# A nanobody on the helical surface of a TetR/AcrR regulator

The surface this nanobody covers is built mostly from helices and belongs to a TetR/AcrR family transcriptional regulator from Rhodobacterales. One helix presents alanines and threonines, followed by a glutamate and an arginine, while neighboring helices add a tryptophan and a leucine. All structures and outcomes described here are model predictions, not experimental results.

Target sequence: MKSVVPDPLSAEDADPRRAAILTAATEVFARYGFKRTSMEDIASAAGLSRTALYQYYRSKQDIFRSLVGWYFGQVVTRVETALEPGLPPERALAAAFAAKLGPEMRLLLDSPHGEELMDGGFDAASDLVAEGERRVATLLEQWLLNEAGAGRITLPDDDAAALAAMMVAALHGLKMTPGIGYDPLLASMGRLAALFGRGLRP

Starting nanobody: QVQLVESGGGMVQPGGSLRLSCAASGFTFRLYWMSWVRRAPGKGPEWVSTIFPSGRIKNYADSVKGRFTISRDNAKNTLYLQMNSLKPEDTALYYCAAFLIFDPERHWGQGTQVTVSS

A model of the two together, with the target as the first chain:
């Protein structure tokens, strides 16, 4: 089933100028932080006049929302692909948790304002973050139900929705660890996947 | 046609230095994030370093911090990796990669071999 939520970088919206704006905005946000960035800063970095930039986006909030929407679109696609039926639960969850993090997070976690963007973007795009996390929880819940129905795992409390929500909350908690780098975060997600997966063995 | 061509690899003794280059064409180089990734014999790919489009933000794997320096020259469409204090565990095929953060497609070169041995 095709989502009705627009993807800001869908095939219909892919053009070089939009790509240049999002590239410039990502770097400027990572360098100066969301709060200190102006539309003029983004236009300058993108090589556009301020007027040309406004033809694409009404505000830096709109630009940031487009980036968050794209990020979670990629996350959802990667997590769905990673949750293959029939894998040992530890392996499926390790792949899904790594897929939820994504390679783009490496760029942001080591940038001067990466933590601010992970936290502070919630004001400007909190609804998109919440929606993205709900979609991931739904994918995990569906996978849990399918695997339990096939007899490949055992649900401890017969509440797949609660367990999926718990997994997403645990991953969120790891990402909020002050000063955490990409590699330690990925390692911790792997440890969580192993713990959850052992709890699901039939 | 996107093309990335690495050069500057070779054989060097432990403690030595090498400078890798990656010549880019077929895309607007100044808009792309650029990375170095290496593959040691018998191992999977290991991320080494990434540089933001302007060259002002740089990230490194813990295993190379303080020894390697990534840089770019947007006027020459060239990415660099200065490798100092080389160790045998740095022996690998080194690839450059180019990408836009919001585009899943990545472009890769063919790699240049770095061998660190006595």
């Amino acid at each position: 089933m095709k989502s009705v939520v627009p993807d800001p970088l869908s095939a219909e919206d892919a053009d070089p100028r939009r790509a240049a704006i999002l590239t410039a905005a990502t770097e400027v946000f990572a360098r100066y932080g969301f709060k200190r960035t102006s539309m003029e800063d983004i236009a300058s970095a993108a090589g556009l006049s301020r007027t040309a930039l406004y033809q694409y986006y009404r505000s830096k909030q709109d630009i940031f929302r487009s980036l968050v929407g794209w990020y979670f679109g990629q996350v959802v696609t990667r997590v769905e692909t990673a949750l293959e039926p029939g894998l040992p639960p530890e392996r499926a969850l390790a792949a899904a948790f790594a897929a939820k993090l994504g390679p783009e997070m490496r760029l942001l976690l080591d940038s001067p304002h990466g933590e601010e963007l992970m936290d502070g973007g919630f004001d400007a795009a909190s609804d998109l973050v919440a929606e993205g996390e709900r979609r991931v929880a739904t994918l995990l819940e569906q996978w849990l139900l399918n695997e339990a129905g096939a007899g490949r795992i055992t649900l401890p409390d017969d509440d797949a929705a609660a367990l999926a929500a718990m997994m997403v909350a645990a991953l969120h908690g790891l990402k909020m660890t002050p000063g955490i780098g990409y590699d330690p975060l990925l390692a911790s997600m792997g440890r969580l996947a192993a713990l959850f997966g052992r709890g699901l063995r039939p | 046609q996107v093309q990335l061509v690495e050069s500057g690899g070779g054989m060097v003794q432990p403690g030595g230095s090498l400078r890798l280059s990656c010549a880019a064409s077929g895309f607007t180089f100044r808009l792309y994030w650029m990375s170095w990734v290496r593959r040691a014999p018998g191992k999977g790919p290991e991320w080494v370093s990434t540089i933001f489009p302007s060259g002002r933000i740089k990230n490194y794997a813990d295993s190379v911090k303080g020894r390697f320096t990534i840089s770019r020259d947007n006027a020459k469409n060239t990415l660099y990796l200065q490798m100092n204090s080389l160790k045998p565990e740095d022996t690998a095929l080194y690839y450059c990669a180019a990408f836009l953060i919001f585009d899943p497609e990545r472009h890769w070169g063919q790699g240049t071999q770095v061998t660190v041995s006595s």

Numbering runs sequentially along each chain and follows no antibody scheme. The nanobody's binding loops are CDR1, CDR2 and CDR3. Each variant is made from, and compared with, the best design so far, called the parent sequence.

## CDR3 near target W70 and Q74

P104→Q seems to diminish predicted affinity. In CDR3, proline only grazes target Q74, and the glutamine variant cannot be placed on the target with confidence. So slight a contact does not explain the loss. Proline restricts the backbone, so its contribution may lie in shaping the loop. P104 stays.

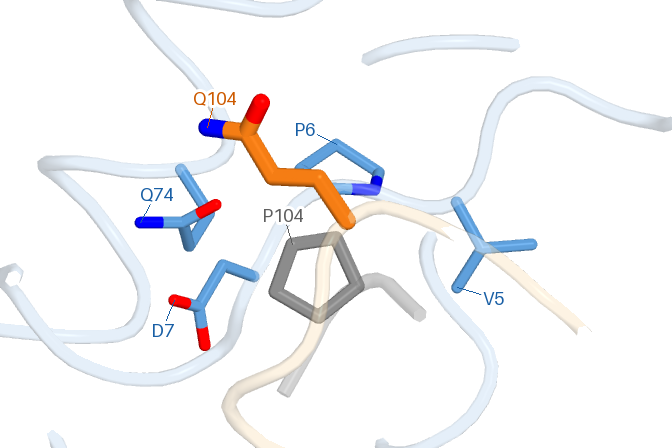
P104→Q near target V5, P6, D7 and Q74, with the old side chain in gray, the new one in orange and target residues in blue. Throughout, dashed lines are the polar contacts of just the one model drawn; a bond that most other predictions lack is treated as absent in the text.

With F102→Y, modelled binding comes out weaker than for the parent sequence. This CDR3 phenylalanine lies against target L9, A19, L22, T23 and W70, and makes a backbone hydrogen bond to W70. Tyrosine adds only a hydroxyl, but these largely nonpolar surroundings may accommodate extra size and polarity poorly. The variant has no reliable pose in which to check this, and it is set aside.

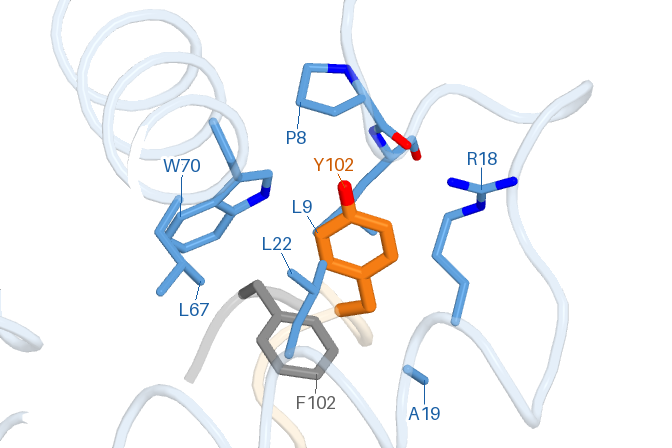
F102→Y, laid onto the parent's pose, among target L9, A19, L22, L67 and W70.

## CDR2 beside target R31

R56→D is predicted to be unfavorable for binding. The CDR2 arginine rests against target R31, bringing two positive charges together, so an aspartate could in principle turn repulsion into attraction. Yet no dependable pose emerges. Its short side chain may pay the cost of shedding water without reaching a good salt-bridge geometry. The parent sequence is unchanged.

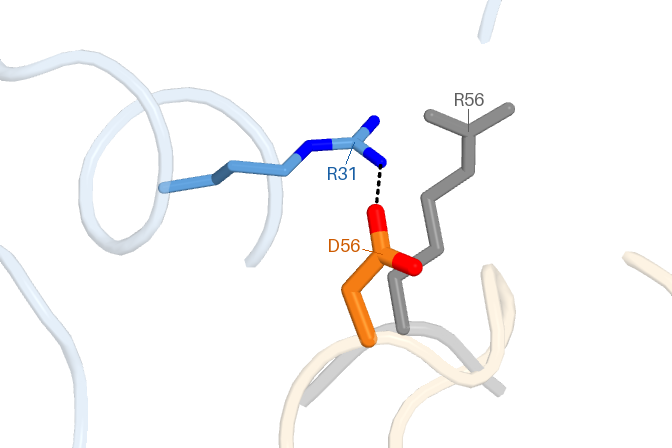
R56→D beside target R31.

Following I57→W, the nanobody is expected to bind more weakly. The CDR2 isoleucine fits between target A30 and R31 on a helix and S111 and P112 on a loop. Tryptophan's broad, rigid ring may be too large for that space, although the variant's placement is uncertain. I57 is retained.

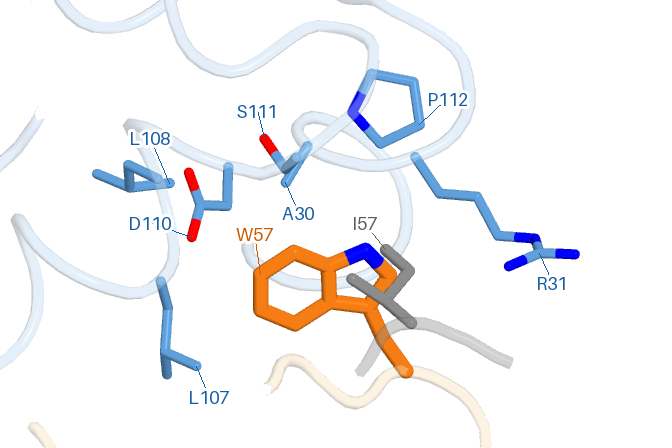
I57→W among target A30, R31, L107, S111 and P112.

## Around target T23 and L107

Following I101→E, computed affinity decreases sharply relative to the parent sequence. This CDR3 isoleucine contacts target T26, E104 and L107, whereas the glutamate variant has no trustworthy pose. A likely reason is that it gives up nonpolar packing while bringing a negative charge toward the target's own E104. Isoleucine stays.

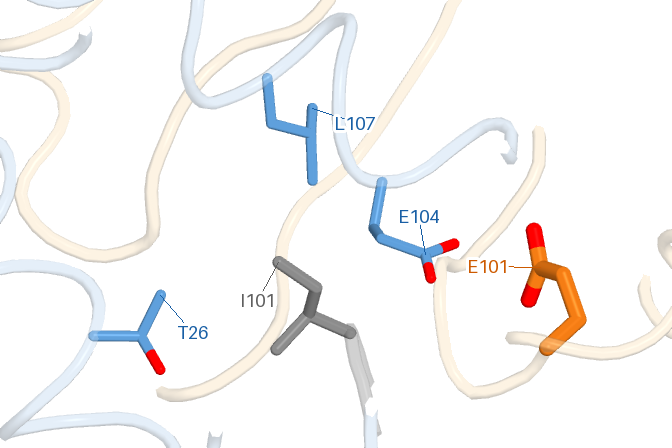
I101→E, overlaid on the parent's pose, with target T26, E104 and L107.

L100→H + F102→Q seems to diminish predicted affinity greatly. In the parent's CDR3, L100 brushes target A19 and T23, while F102 covers the patch around L22 and W70. Both become more polar, and the model no longer settles on a binding arrangement. Polar groups may be costly to bury here, but the pair does not reveal each replacement's share of the loss. Neither is kept.

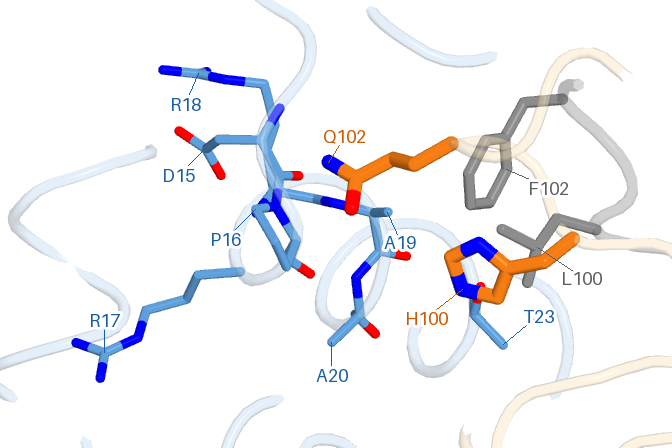
L100→H + F102→Q, laid onto the parent's pose, near target P16, A19, A20 and T23.

With T50→R + P104→M, computed binding comes out far weaker than for the parent sequence. T50 in CDR2 sits against target L107, and P104 lightly touches target Q74. The variant's contacts cannot be assigned reliably. A long, charged arginine may crowd the leucine, and losing proline may loosen CDR3; either or both could matter. The pair is dropped.

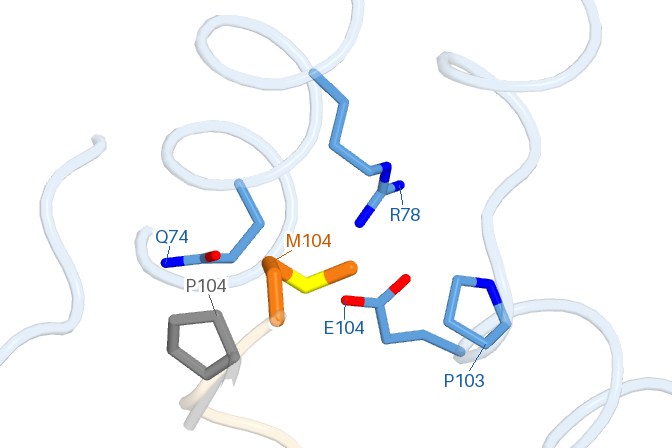
P104→M, one of the paired replacements, near target Q74, R78, P103 and E104.

## CDR2 from target D110 to R31

N59→L is favorable for predicted binding. The CDR2 asparagine hydrogen-bonds to the backbone of target L107 and leans on D110. Leucine gives up that bond and packs against both residues. Elsewhere, binder L31 gains contact with target T23 and binder P104 settles against Q74, while binder T50 and I57 ease away from L107 and S111, respectively.

An interface hydrogen bond largely replaces bonds to water, so its net value can be small, and nonpolar packing may be worth more here. L59 enters the parent sequence.

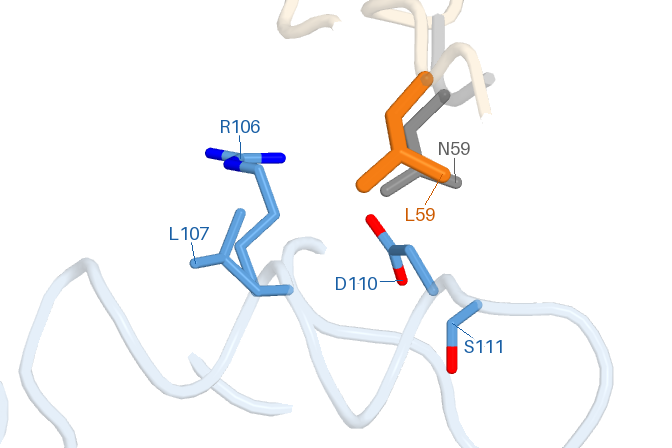
N59→L beside target R106, L107, D110 and S111.

Following T50→A + R56→V, the nanobody is predicted to bind more strongly. At position 50, alanine only skims target L107, as threonine does in the parent. Valine at 56 keeps the contact with target R31 while removing the neighboring positive charge. Relief of repulsion is a plausible explanation and, given the aspartate result, suggests that a neutral side chain suits this spot. Neither replacement is tested alone, however, and both are carried forward.

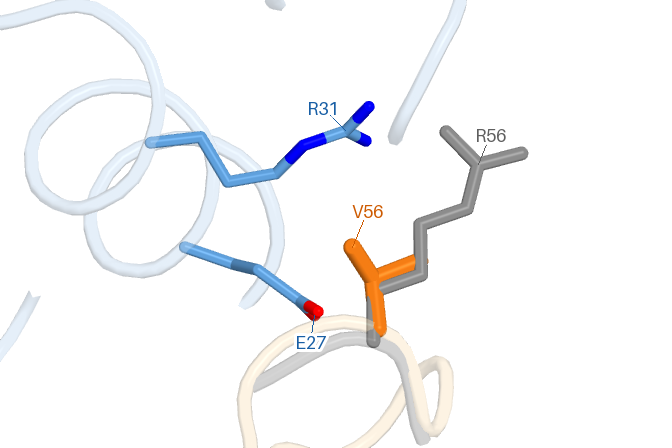
R56→V, one of the paired replacements, with target E27 and R31.

## The loops along the helix from target A19 to E27

Following W33→I, modelled affinity increases over that of the parent sequence. The CDR1 tryptophan spans target T23, T26 and L107, whereas isoleucine contacts only T23, and the nanobody shifts on the target. Binder L31 leaves A20 and T23 for A46, binder L100 packs against A19, and binder F52 loses A30. Framework D62 also approaches the like-charged target D183.

The smaller side chain may let the whole nanobody seat better, since the local contacts alone do not explain the gain. I33 joins the parent sequence.

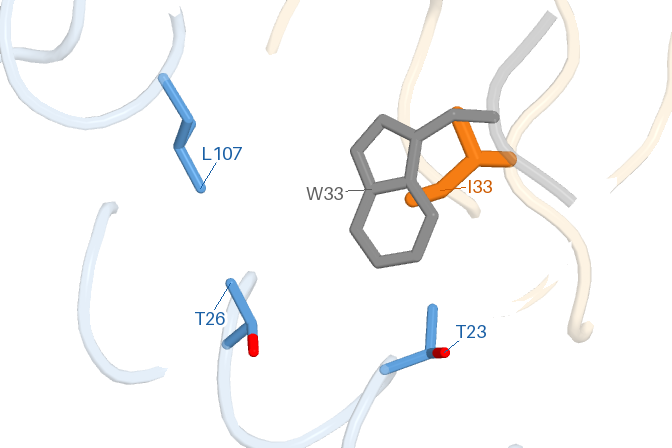
W33→I facing target T23, T26 and L107.

F52→H + L100→V seems to reduce predicted affinity severely. F52 in CDR2 bridges target T26, E27 and L107, and L100 in CDR3 now lies along A19, A20 and T23. The variant yields no convincing pose. Histidine is more polar than phenylalanine and valine is shorter than leucine, so packing may suffer at both sites. The parent sequence stands.

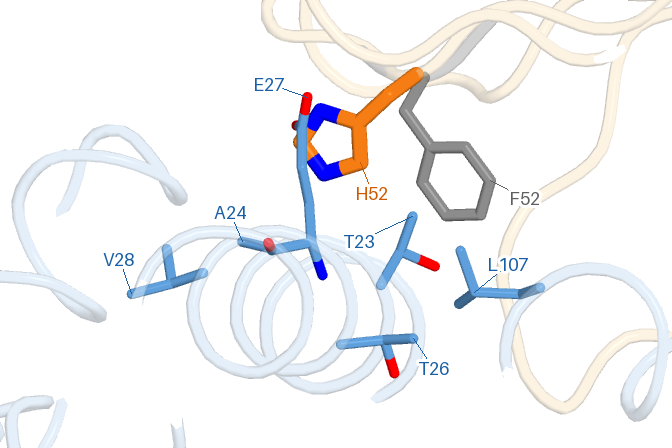
F52→H from the paired variant, laid onto the parent's pose, near target T23, T26, E27 and L107.

With P53→R + D103→E, predicted binding comes out much weaker than for the parent sequence. P53 in CDR2 rests on target T23, while D103 in CDR3 just reaches A19. The variant's position is uncertain. Trading a compact, rigid proline for a long, charged arginine is the more drastic change, but this pair alone cannot assign the cause. Neither replacement is adopted.

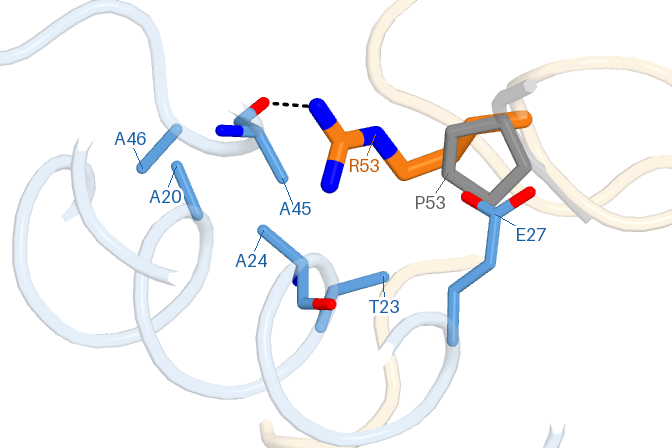
P53→R, one of the paired replacements, near target A20, T23, A24, E27 and A46.

F52→T is unfavorable for modelled binding. Threonine keeps contact with target E27 and adds a hydrogen bond to it, but no longer reaches T26 or L107. The adjacent binder P53 also loses its packing against T23. The new bond apparently cannot make up for a nonpolar ring that spans two helices, so F52 remains.

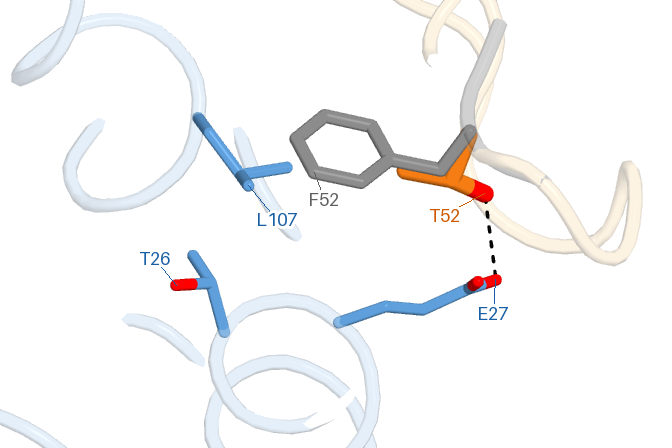
F52→T with target T26, E27 and L107.

## The flanks at target W70 and R31

Following F102→G, the nanobody is expected to bind more strongly. In this parent, phenylalanine packs against target A19, L22 and W70, all of which glycine scarcely touches. Binder F99 gains contact with target L107, and binder L100 loses A20.

Removing the ring and freeing the backbone may let the rest of CDR3 settle more comfortably. This is compatible with the tyrosine and glutamine variants, which keep a sizable side chain here and add polarity, although both were made before the pose shifted. G102 is carried forward.

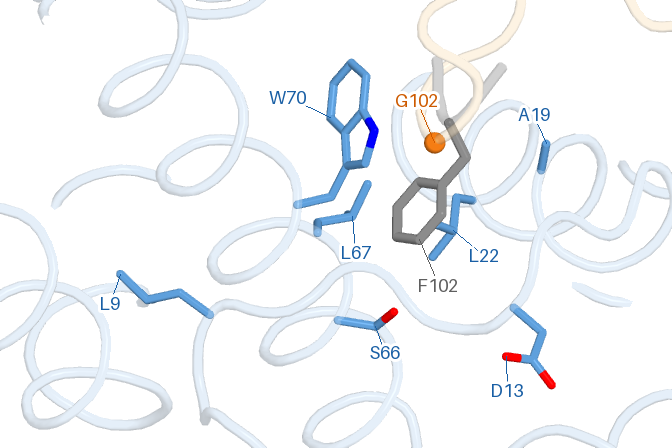
F102→G near target L9, A19, L22, L67 and W70.

Following V56→A, computed affinity is maintained at about the level of the parent sequence. Alanine contacts target R31 just as valine does, suggesting that valine's extra methyl groups add little at this CDR2 position. With no clear gain, V56 stays.

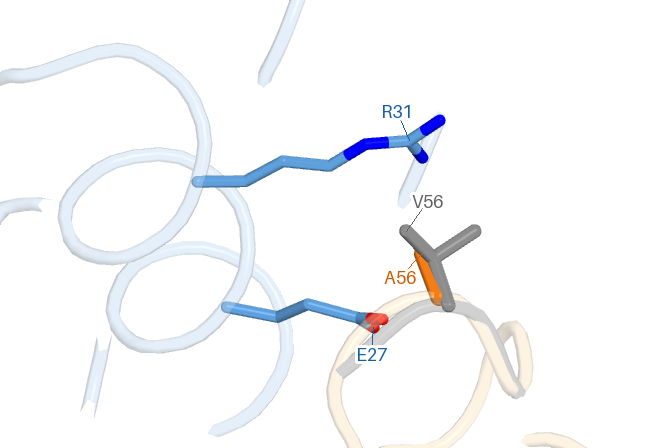
V56→A beside target E27 and R31.

D103→E seems to leave predicted affinity intact. The CDR3 aspartate grazes target A19 and W70, and the longer glutamate packs against A19 with the same charge and no evident benefit. This points toward P53→R as the source of the earlier paired loss, though the parent has since acquired G102. D103 is retained.

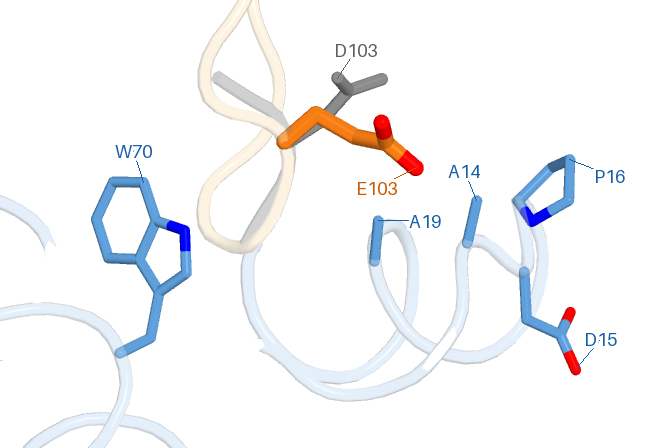
D103→E near target D15, P16, A19 and W70.

## The interface as a whole

The best design carries W33→I + T50→A + R56→V + N59→L + F102→G. Its predicted binding is far better than that of the starting nanobody, and its interface is modelled with confidence.

Final nanobody: QVQLVESGGGMVQPGGSLRLSCAASGFTFRLYIMSWVRRAPGKGPEWVSAIFPSGVIKLYADSVKGRFTISRDNAKNTLYLQMNSLKPEDTALYYCAAFLIGDPERHWGQGTQVTVSS

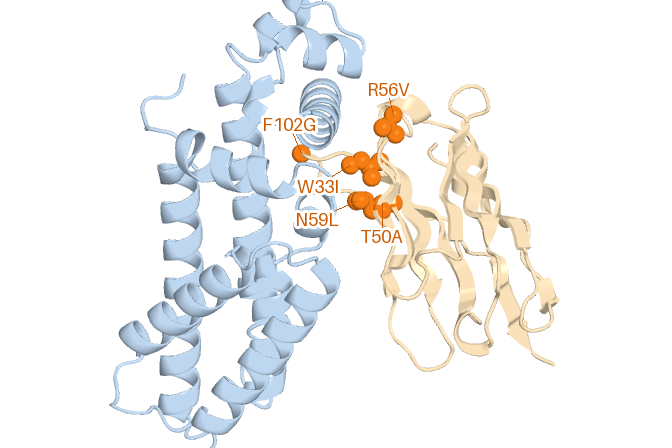
The final complex, with the target in pale blue, the nanobody in pale orange and side chains that differ from the start as orange spheres.

The predictions favor a binder that covers the target helix from A19 to R31, and the nearby L107, with mostly nonpolar side chains. Binder I33, P53 and L100 gather around target T23, while F52, L59 and F99 meet target L107. Position 52 does best with a nonpolar aromatic ring, and position 59 prefers leucine to asparagine. Binder I101, which starts beside L107, ends against target L22, T23, L67 and W70, with a backbone hydrogen bond to T23.

Other contacts are present but untested. Binder S54 hydrogen-bonds to target E27, framework W47 rests on target R106, and framework D62 makes a backbone hydrogen bond to target D183 despite their like charges.

The predictions also favor modest size: isoleucine over tryptophan at binder positions 33 and 57, a small neutral residue at 56, and glycine at 102. They support keeping proline at 104 and probably at 53. They argue against a charge of either sign at 56, a glutamate at 101, and giving up the ring at 52 for a hydrogen bond.